The surface we are looking at is mostly helical, with a run of charged side chains, a tryptophan among them, and a neighbouring patch of threonine and proline. It belongs to a putative molybdenum transport protein of the ABC superfamily from Frankia, whose partial sequence may represent a single domain.

Here is the target: MFQDYLLFPHLRARDNVAFGLRARLGQSRRHARDRADSWLERFGIGELGDRRPGALSGGQSQRVALARALATEPRLLLLDEPLAALDSTTRGEVRTFLRTVLPTLSAPVLIVTHDPTDAEVLADRTIAFEAGHVVAAGA

The binder began as this antibody Fv: VH: QVQLQQSDAELVKPGASVKISCKASGYKLTGYFMHWAKQKPEQGLEWIGYIKAKYDSTKYNEKFKGKATLTADKSSSTAYMQLNSLTSEDSAVYFCKRGFLEHWGQGTTLTVSS VL: DIQMTQSPASLSVSVGETVTITCRASENINRLLAWYQQKQGKSPQLLVYAATNLADGVPSRFSGSGSGTQYSLKINSLQSEDFGSYYCQHNDPLSQTFGGGTRLEIK

Predicted structure:
């Protein structure tokens, strides 16, 4: 998911989130806009809908990208190193945000991370890999 | 800190209209949906609808179409609900609420009495 | 339109007992369900969101469970401050439906 988090730079945050709703699900402009706004609101960035990606902080951009990924209600959410590119302050803020939001999702969430803090804070269960093989599994 | 302050209790006659206010502070009114709910004595809560103040766009529970009109004033950060053609069935406590989980106003008691 | 059926409508129990309140949705609501507590003369207070998650500051004696169309709120070891009304809510951001409520009386 976050490997594809590059937002369309010419679209407002709201329009980034609404993209799949309009293009894939055929929703009206008003319906897609209201649904996108509801995701931004749910993620604590409801006031940022008119901003383009260049005017967002790294943490804000991550929230918009997550909202876009979720707006079409995927059957699985994959987070590949979701915090890896963030400075320590932003990393803490986004980790706290993910801790509060991920449990509310109806889709299963798979997180891939090298940081044991991410696994401890965010996961219900963990699987450890070494050299491509499972070496531990736990709750 | 998010706060929703509603207008004072109202006592009105049947057939009149009333306008209940909900003043928002601690956030931008335009950034969030404002929901409204009705609670009659000894009865449950009913969702009335929402307004998105940024667009003045609304959605209503079918039961309240024609009864309730939701508006907002961005400059005063205040959402409004107007109730028309009042009857005793409209006597209730009315709440405004930001978003879908938390941040409720304190409630406004409406009494419709002849 | 989604309908929420909550039971029981009222319940009288002693301090220390365990209470279960149920809520049935007319169709799958995908755990978009909240539980609220309301004291007389007060606004509703969030207890549980997303069917199972306790809101901040809610005692661990409260728990939510369920999926699909069937949901429950459980209160273990009831305390005197737990009396009041309880509501489930299908909490879609663009549409909301409340259950009929449960009045919990402590004797």
């Amino acid at each position: 998911m976050f490997q594809d988090y590059l937002l369309f730079p010419h679209l407002r945050a709201r329009d980034n989130v609404a993209f799949g709703l309009r293009a894939r699900l055929g929703q009206s402009r008003r319906h897609a806009r209201d649904r996108a706004d509801s995701w931004l609101e749910r993620f604590g960035i409801g006031e940022l809908g008119d901003r383009r990606p260049g005017a967002l902080s790294g943490g804000q951009s991550q929230r918009v990208a997550l909202a876009r990924a979720l707006a079409t209600e995927p059957r699985l959410l994959l987070l590949d190193e979701p915090l890896a590119a963030l400075d320590s302050t932003t990393r803490g803020e986004v980790r706290t945000f993910l801790r509060t939001v991920l449990p509310t999702l109806s889709a299963p969430v798979l997180i891939v991370t090298h940081d044991p803090t991410d696994a401890e804070v965010l996961a219900d269960r963990t699987i450890a890999f070494e050299a491509g093989h499972v070496v531990a599994a736990g709750a | 800190q998010v706060q929703l302050q509603q207008s004072d209790a109202e006592l009105v006659k049947p057939g009149a209209s009333v306008k209940i206010s909900c003043k928002a502070s601690g956030y931008k009114l335009t950034g969030y949906f404002m929901h409204w709910a009705k609670q009659k004595p000894e009865q449950g809560l009913e969702w009335i609808g929402y307004i998105k103040a940024k667009y003045d766009s609304t959605k209503y529970n079918e039961k309240f179409k024609g009864k309730a009109t939701l508006t907002a004033d961005k400059s005063s950060s205040t959402a409004y609900m107007q109730l028309n053609s009042l009857t005793s069935e409209d006597s209730a406590v009315y709440f405004c609420k930001r978003g879908f989980l938390e941040h409720w106003g304190q409630g406004t008691t409406l009494t419709v009495s002849s | 339109d989604i309908q929420m059926t909550q039971s029981p409508a009222s319940l009288s129990v002693s301090v220390g007992e365990t209470v279960t309140i149920t809520c049935r949705a007319s169709e799958n609501i995908n755990r978009l369900l909240a539980w609220y507590q309301q004291k007389q003369g007060k606004s509703p207070q969030l207890l549980v969101y997303a069917a199972t998650n306790l809101a901040d500051g809610v005692p661990s004696r409260f728990s939510g469970s369920g999926s699909g169309t069937q949901y429950s709120l459980k209160i273990n070891s009831l305390q005197s401050e737990d009396f009041g009304s309880y509501y489930c809510q299908h909490n879609d951001p663009l549409s909301q439906t409340f259950g009929g409520g449960t009045r919990l009386e402590i004797k």

Numbering is sequential along each chain and follows no antibody scheme. I will mark binder residues VH or VL, so any unmarked residue is the target's. Every structure and binding outcome here came from a computational prediction, and none was measured. Each trial was made from, and compared with, the best design so far, which I will call the incumbent.

## Trial 1: VH Y32F

We begin in CDR-H1, where VH Y32 rested against E41 and E47 of the target. VH Y32F removed its hydroxyl and left the ring. The substitution was predicted to be tolerated, with no real change, so the starting design remained the incumbent. The phenylalanine kept E41 but lost E47, and VH K54 stopped leaning on R14. The hydroxyl was apparently dispensable.

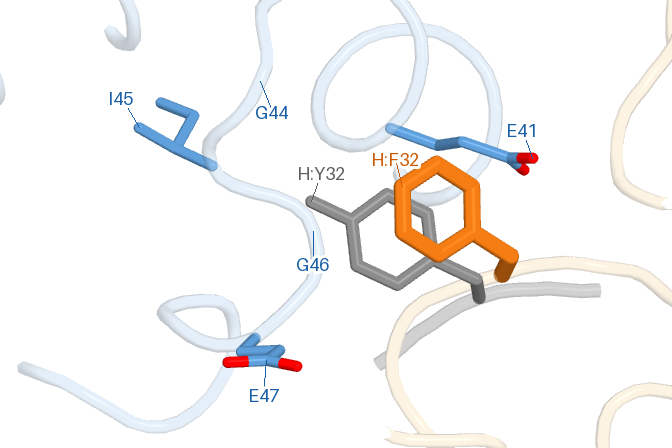
VH Y32F near E41, G46 and E47, with the old side chain gray, the new one orange and target residues blue. Each close-up shows one of several predicted models, with close polar atoms joined by dashes; the text counts only contacts that most of the models share.

## Trial 2: VH F33N/R98Y

VH F33 lay across D34, D37, S38 and E41 and made a backbone hydrogen bond to E41, a residue that VH R98 only grazed. Replacing both, in VH F33N/R98Y, was predicted to be severely damaging. The variant could not be placed reliably on the target. Asparagine probably could not cover the helix as the ring had, although the second substitution may share the blame.

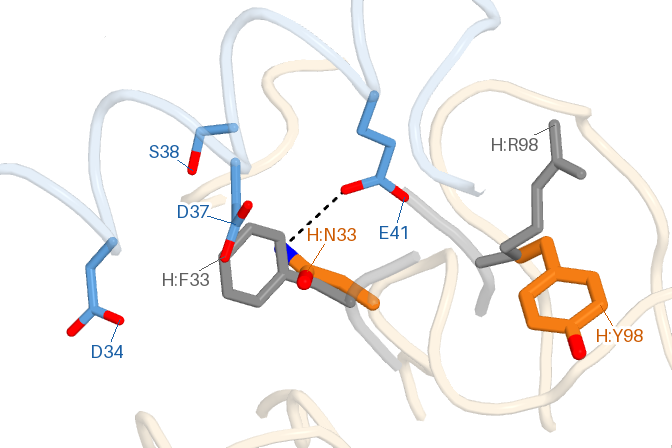
VH F33N/R98Y with target residues D34, D37, S38 and E41.

## Trial 3: VL D92W

Over in CDR-L3, VL D92W put a large aromatic in place of an aspartate that formed a salt bridge with R35. This was predicted to be advantageous, and the variant became the incumbent.

The tryptophan settled against W39 and R42. Elsewhere, VL R31 reached P103, VL L32 reached T104 and VH S57 gained a hydrogen bond to D34, while a few contacts went, including the hydrogen bond from VH Y55 to D37. An indole offers a broad face to both aromatic and arginine side chains, which was plausibly worth more than a salt bridge competing with water.

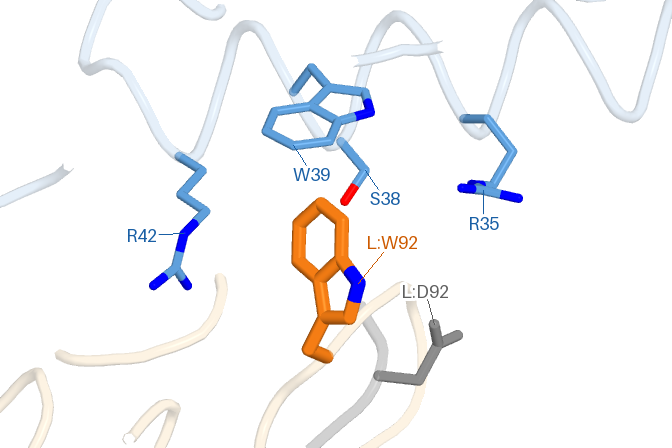
VL D92W with target residues R35, S38, W39 and R42.

## Trial 4: VL N30Q/L32D

In CDR-L1, VL N30 touched S106, and VL L32 sat against R42 and T104. VL N30Q/L32D lengthened the first and made the second acidic. The pair was predicted to be highly damaging and was dropped. Although the glutamine added a hydrogen bond to S106, the aspartate lost T104 and hardly reached R42. I suspect the loss of the leucine's nonpolar surface, but the two substitutions were not separated.

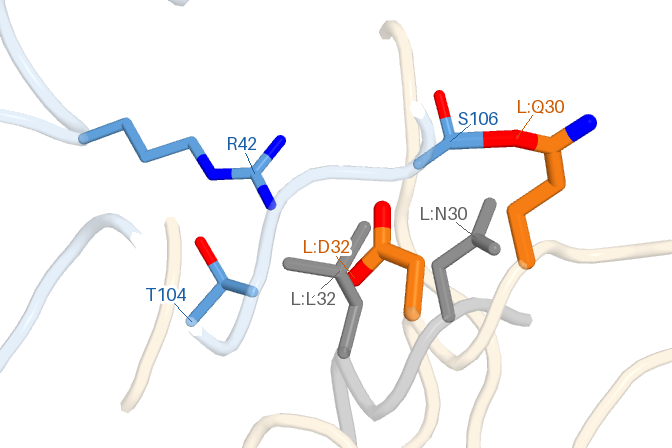
VL N30Q/L32D with target residues R42, T104 and S106.

## Trial 5: VH Y32F

VH Y32F now came up in the design carrying VL W92, where the tyrosine still lay against E41 and E47. This time the substitution was predicted to be advantageous, and it was carried forward. The phenylalanine touched the same two glutamates, so the contacts do not explain the gain. Notice that one substitution can fare differently in two backgrounds.

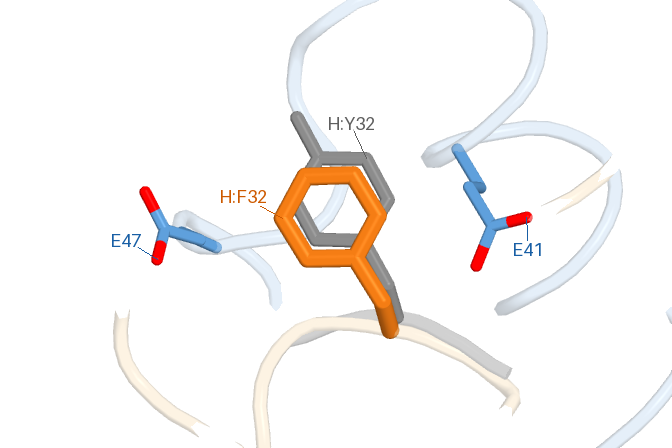
VH Y32F with target residues E41 and E47.

## Trial 6: VH G31S/F100Y

VH G31S/F100Y added a hydroxyl group in each of two loops. VH G31 had only brushed E41, G46 and E47, while VH F100, in CDR-H3, rested on R42. Predicted to be advantageous, the pair gave us a new incumbent.

The serine stayed as peripheral as the glycine. The tyrosine kept R42 and added both packing and a backbone hydrogen bond with E41. VH F32 also reached G46, though VH K28 lost its backbone hydrogen bond to E47 and VH K52 came near the like-charged R14. Closer engagement of E41 is an appealing explanation, but neither substitution can take the credit alone.

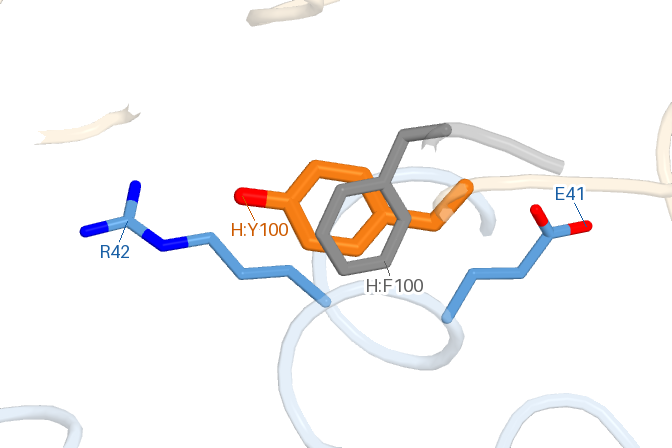
VH F100Y with target residues E41 and R42.

## Trial 7: VL L32M

VL L32M exchanged the branched leucine against R42 and T104 for a longer, more flexible side chain. The prediction was that this would be damaging, and leucine stayed. Methionine kept both partners, while VL Y49 lost T100 and VH S31 gained E47. Those small shifts offer no clear explanation, though the shape of leucine may simply have fitted better.

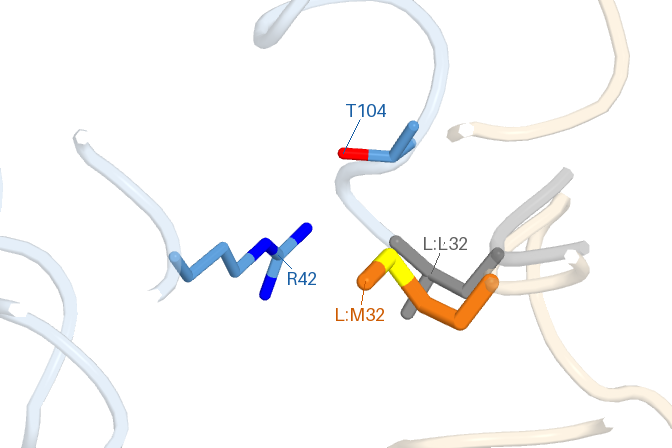
VL L32M with target residues R42 and T104.

## Trial 8: VH G99I

VH G99, in CDR-H3, made only glancing contact with E41. Giving it a branched side chain, in VH G99I, was predicted to be severely damaging, and the incumbent stood. The isoleucine found no lasting partner, while VH F32 lost G46 and VH S57 lost R30. Glycine may have allowed a backbone shape or a close fit that a bulky residue could not.

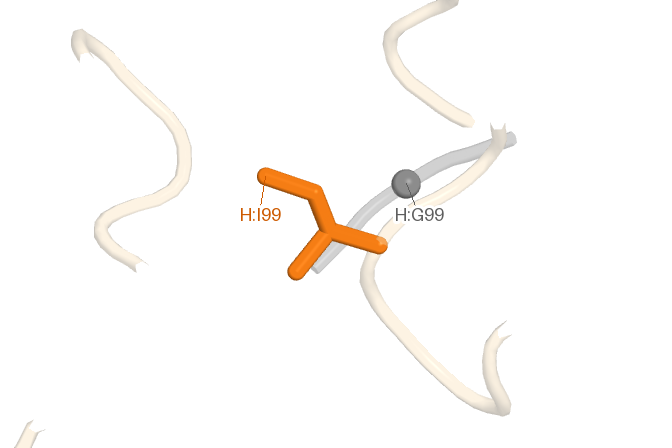
VH G99I, with the old binder laid onto the new pose and no target residue close enough to draw.

## Trial 9: VH F33N/VL W92Y

Two rings changed in VH F33N/VL W92Y. The phenylalanine had spanned D34, D37, S38 and E41, and the tryptophan by now covered S38, W39 and R42. The combination was predicted to be highly damaging and was discarded. No dependable binding arrangement emerged, so there were no new contacts to read. Shrinking both side chains probably removed too much packing along one helix.

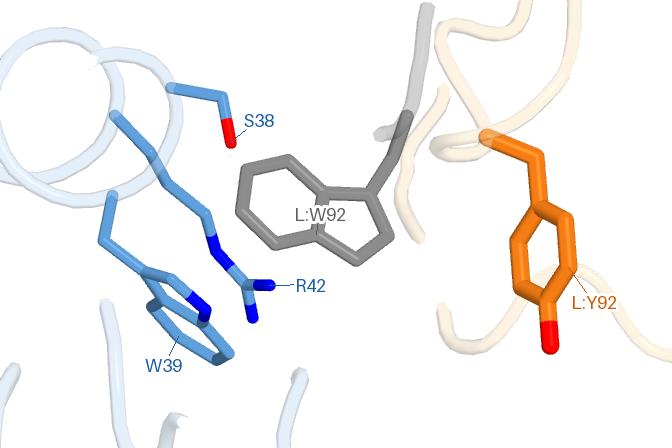
VL W92Y with S38, W39 and R42, the variant laid onto the earlier design's pose.

## Trial 10: VH F32I/F33L

VH F32I/F33L made two neighbouring aromatics aliphatic. VH F32 had lain on E41, G46 and E47, and VH F33 on the helix from D34 to E41. The predicted effect was severely damaging, so both rings stayed. Here too, the binder's position on the target was uncertain. Hydrophobicity alone seemed insufficient, and at least one of these sites may need a flat ring.

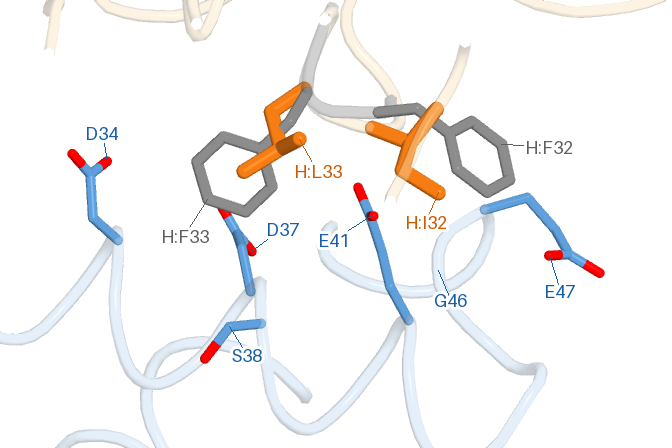
VH F32I/F33L with D34, D37, S38, E41, G46 and E47, the variant laid onto the earlier design's pose.

## Trial 11: VH Y100D

VH Y100D placed an acid where tyrosine had packed against E41 and R42 and made a backbone hydrogen bond to E41. It was predicted to be damaging and was not kept. You might expect aspartate to pair with R42, but it merely grazed E41. It was probably too short to replace the ring, and the glutamate may have repelled it.

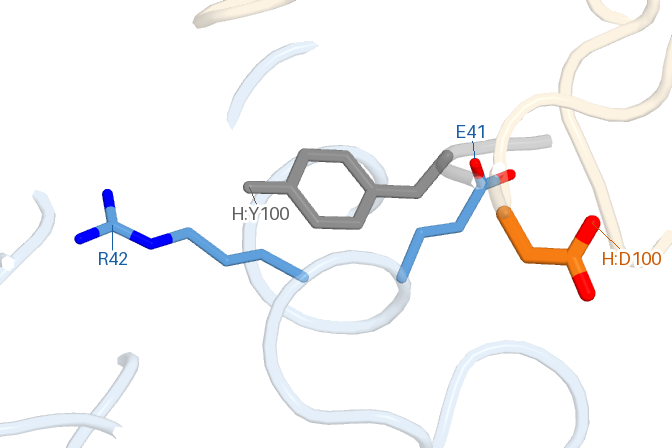
VH Y100D with target residues E41 and R42.

## Trial 12: VH F33H/VL P93D

VH F33H/VL P93D put a smaller, polar ring over D34, D37, S38 and E41, and an acid in place of the proline touching R35. Together they were predicted to be highly damaging, leaving the incumbent in place.

Histidine gained a hydrogen bond to E41 but lost S38, the aspartate scarcely met R35, and VH Y100 let go of E41. Even a new salt bridge from VH K52 to E41 did not compensate. Poorer ring packing, a loop loosened by losing proline, or both could have been responsible.

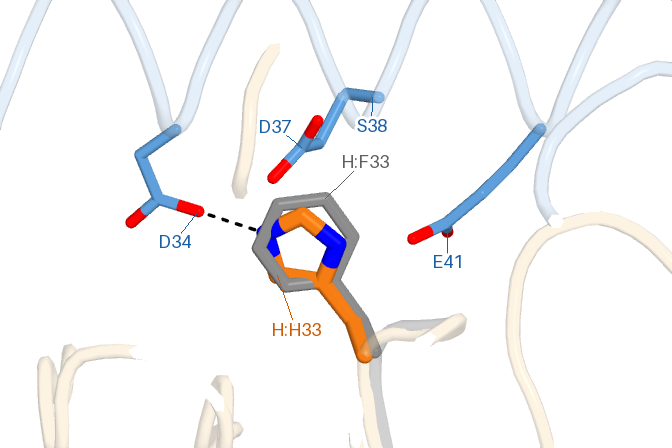
VH F33H with target residues D34, D37, S38 and E41.

## Trial 13: VL W92D

VL W92D restored the original aspartate where tryptophan covered S38, W39 and R42. The reversal was predicted to be damaging, and tryptophan was retained. The aspartate held no consistent contact, not even its former salt bridge to R35, and VL L94 lost D34. This supported the idea that the indole's broad packing was what mattered here.

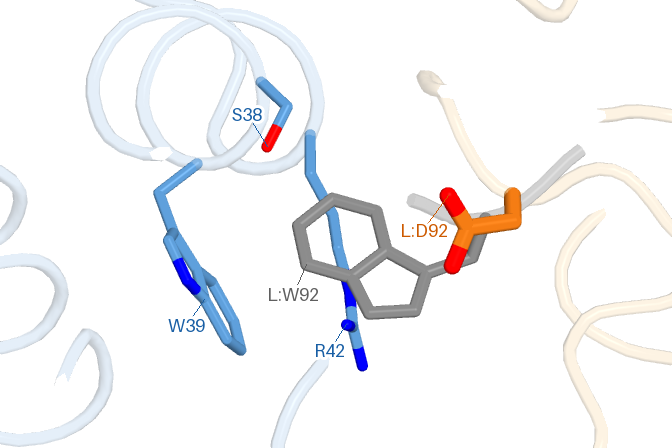
VL W92D with target residues S38, W39 and R42.

## Trial 14: VH S57T/G99L

In CDR-H2, VH S57 touched R30 and hydrogen bonded to D34, while VH G99 just skimmed E41. Enlarging both, in VH S57T/G99L, was predicted to be damaging, and neither substitution was kept. Threonine held R30, but both it and VH Y50 lacked the hydrogen bonds to D34. Leucine, like isoleucine before it, found no steady partner. Either site may have been short of room.

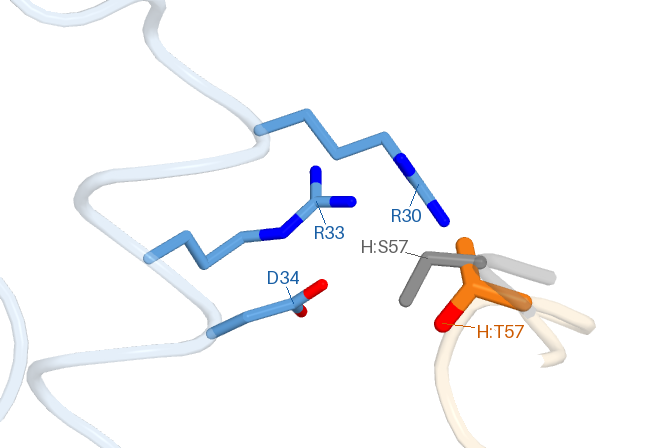
VH S57T with target residues R30, R33 and D34.

## Trial 15: VL Y49L/P93Q

VL Y49L/P93Q replaced a framework tyrosine lying on T100 and the CDR-L3 proline lying on R35. This variant was predicted to suffer severe damage and was set aside. Leucine lost touch with the target, glutamine only brushed R35, and neighbouring contacts slipped, with VL L32 losing T104 and VL W92 losing S38. Packing seemed to have loosened in two places, though we cannot divide the cost between them.

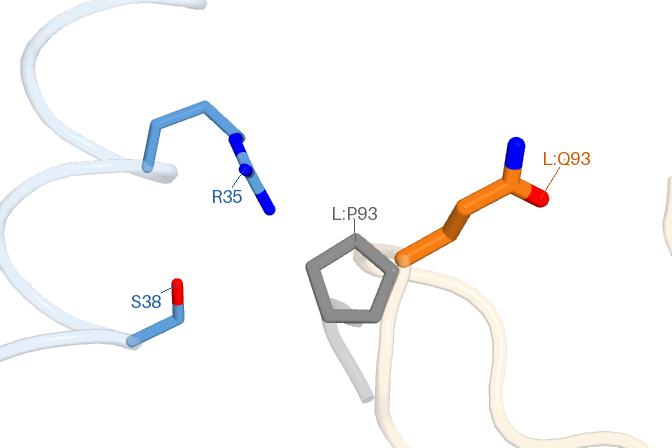
VL P93Q with target residues R35 and S38.

## Trial 16: VL R31W

VL R31W brought a tryptophan into CDR-L1, where arginine had rested on P103. It was predicted to be highly damaging, so arginine stayed. The indole lay on R99 and T100 instead, and across the interface VH F33 lost its packing with E41, VH Y100 its backbone hydrogen bond to E41, and VH F32 its contact with G46. Accommodating the ring may have shifted the whole Fv.

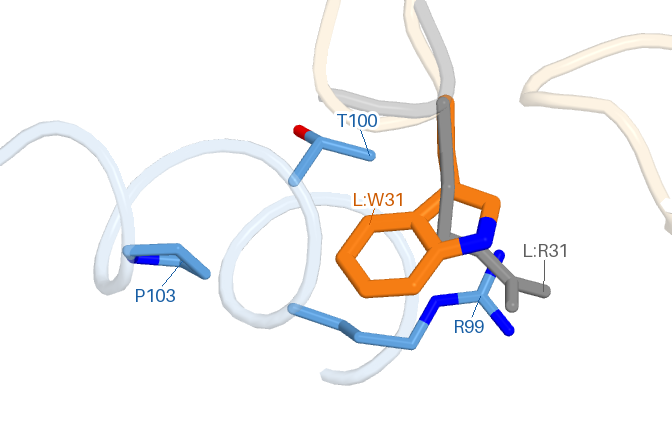
VL R31W with R99, T100 and P103, the old binder laid onto the new pose.

## Trial 17: VL L32K

VL L32K put a positive charge in place of the leucine against R42 and T104. The substitution was predicted to be damaging and was not adopted. Lysine hydrogen bonded to the backbone of T104 but gave up the leucine's packing, and VH Y100 lost its hold on E41. A charged tip was probably a poor neighbour for R42.

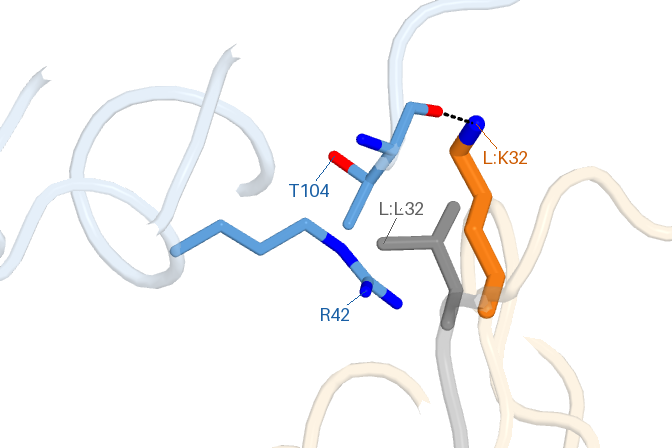
VL L32K with target residues R42 and T104.

## What the predictions favored

The best design overall was the incumbent from trial 6, carrying VH G31S/Y32F/F100Y and VL D92W. It was predicted to bind far better than the starting design, and its interface was modelled with confidence.

Here is its sequence: VH: QVQLQQSDAELVKPGASVKISCKASGYKLTSFFMHWAKQKPEQGLEWIGYIKAKYDSTKYNEKFKGKATLTADKSSSTAYMQLNSLTSEDSAVYFCKRGYLEHWGQGTTLTVSS VL: DIQMTQSPASLSVSVGETVTITCRASENINRLLAWYQQKQGKSPQLLVYAATNLADGVPSRFSGSGSGTQYSLKINSLQSEDFGSYYCQHNWPLSQTFGGGTRLEIK

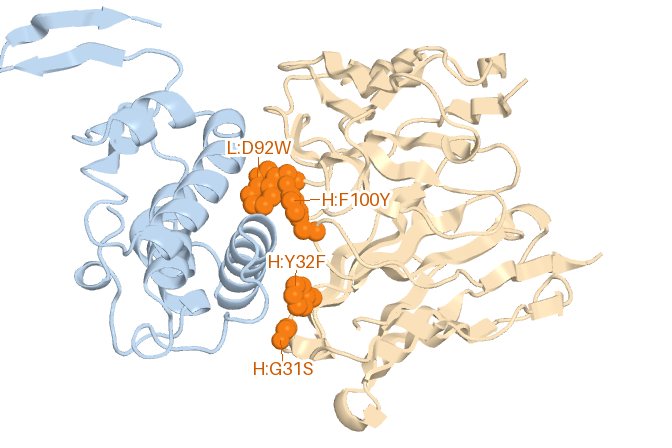
The whole final complex, with the target pale blue, the binder pale orange and side chains that differ from the start as orange spheres.

So what did this target want? For all its charge, the predictions favored aromatic rings along its helix: phenylalanine at VH 33 over D34 to E41, phenylalanine at VH 32 beside E41 and E47, tyrosine at VH 100 on E41 and R42, and tryptophan at VL 92 on W39 and R42. The case for VH F33 rested on paired substitutions, though every one was predicted to be severely damaging.

Around those rings, the predictions favored leucine at VL 32, arginine at VL 31 and glycine at VH 99, with less direct support for VL P93 and VL Y49. CDR-H2 supplied polar contacts that went largely untested: hydrogen bonds from VH Y50 and VH S57 to D34 and from VH Y55 to R14, and salt bridges from VH K52 to D37 and VH K54 to D50.

The predictions argued against replacing a well-packed side chain with an acid just because a target arginine was near, against adding bulk at VH 99, and against gaining contacts at the edge at the expense of the rings around E41.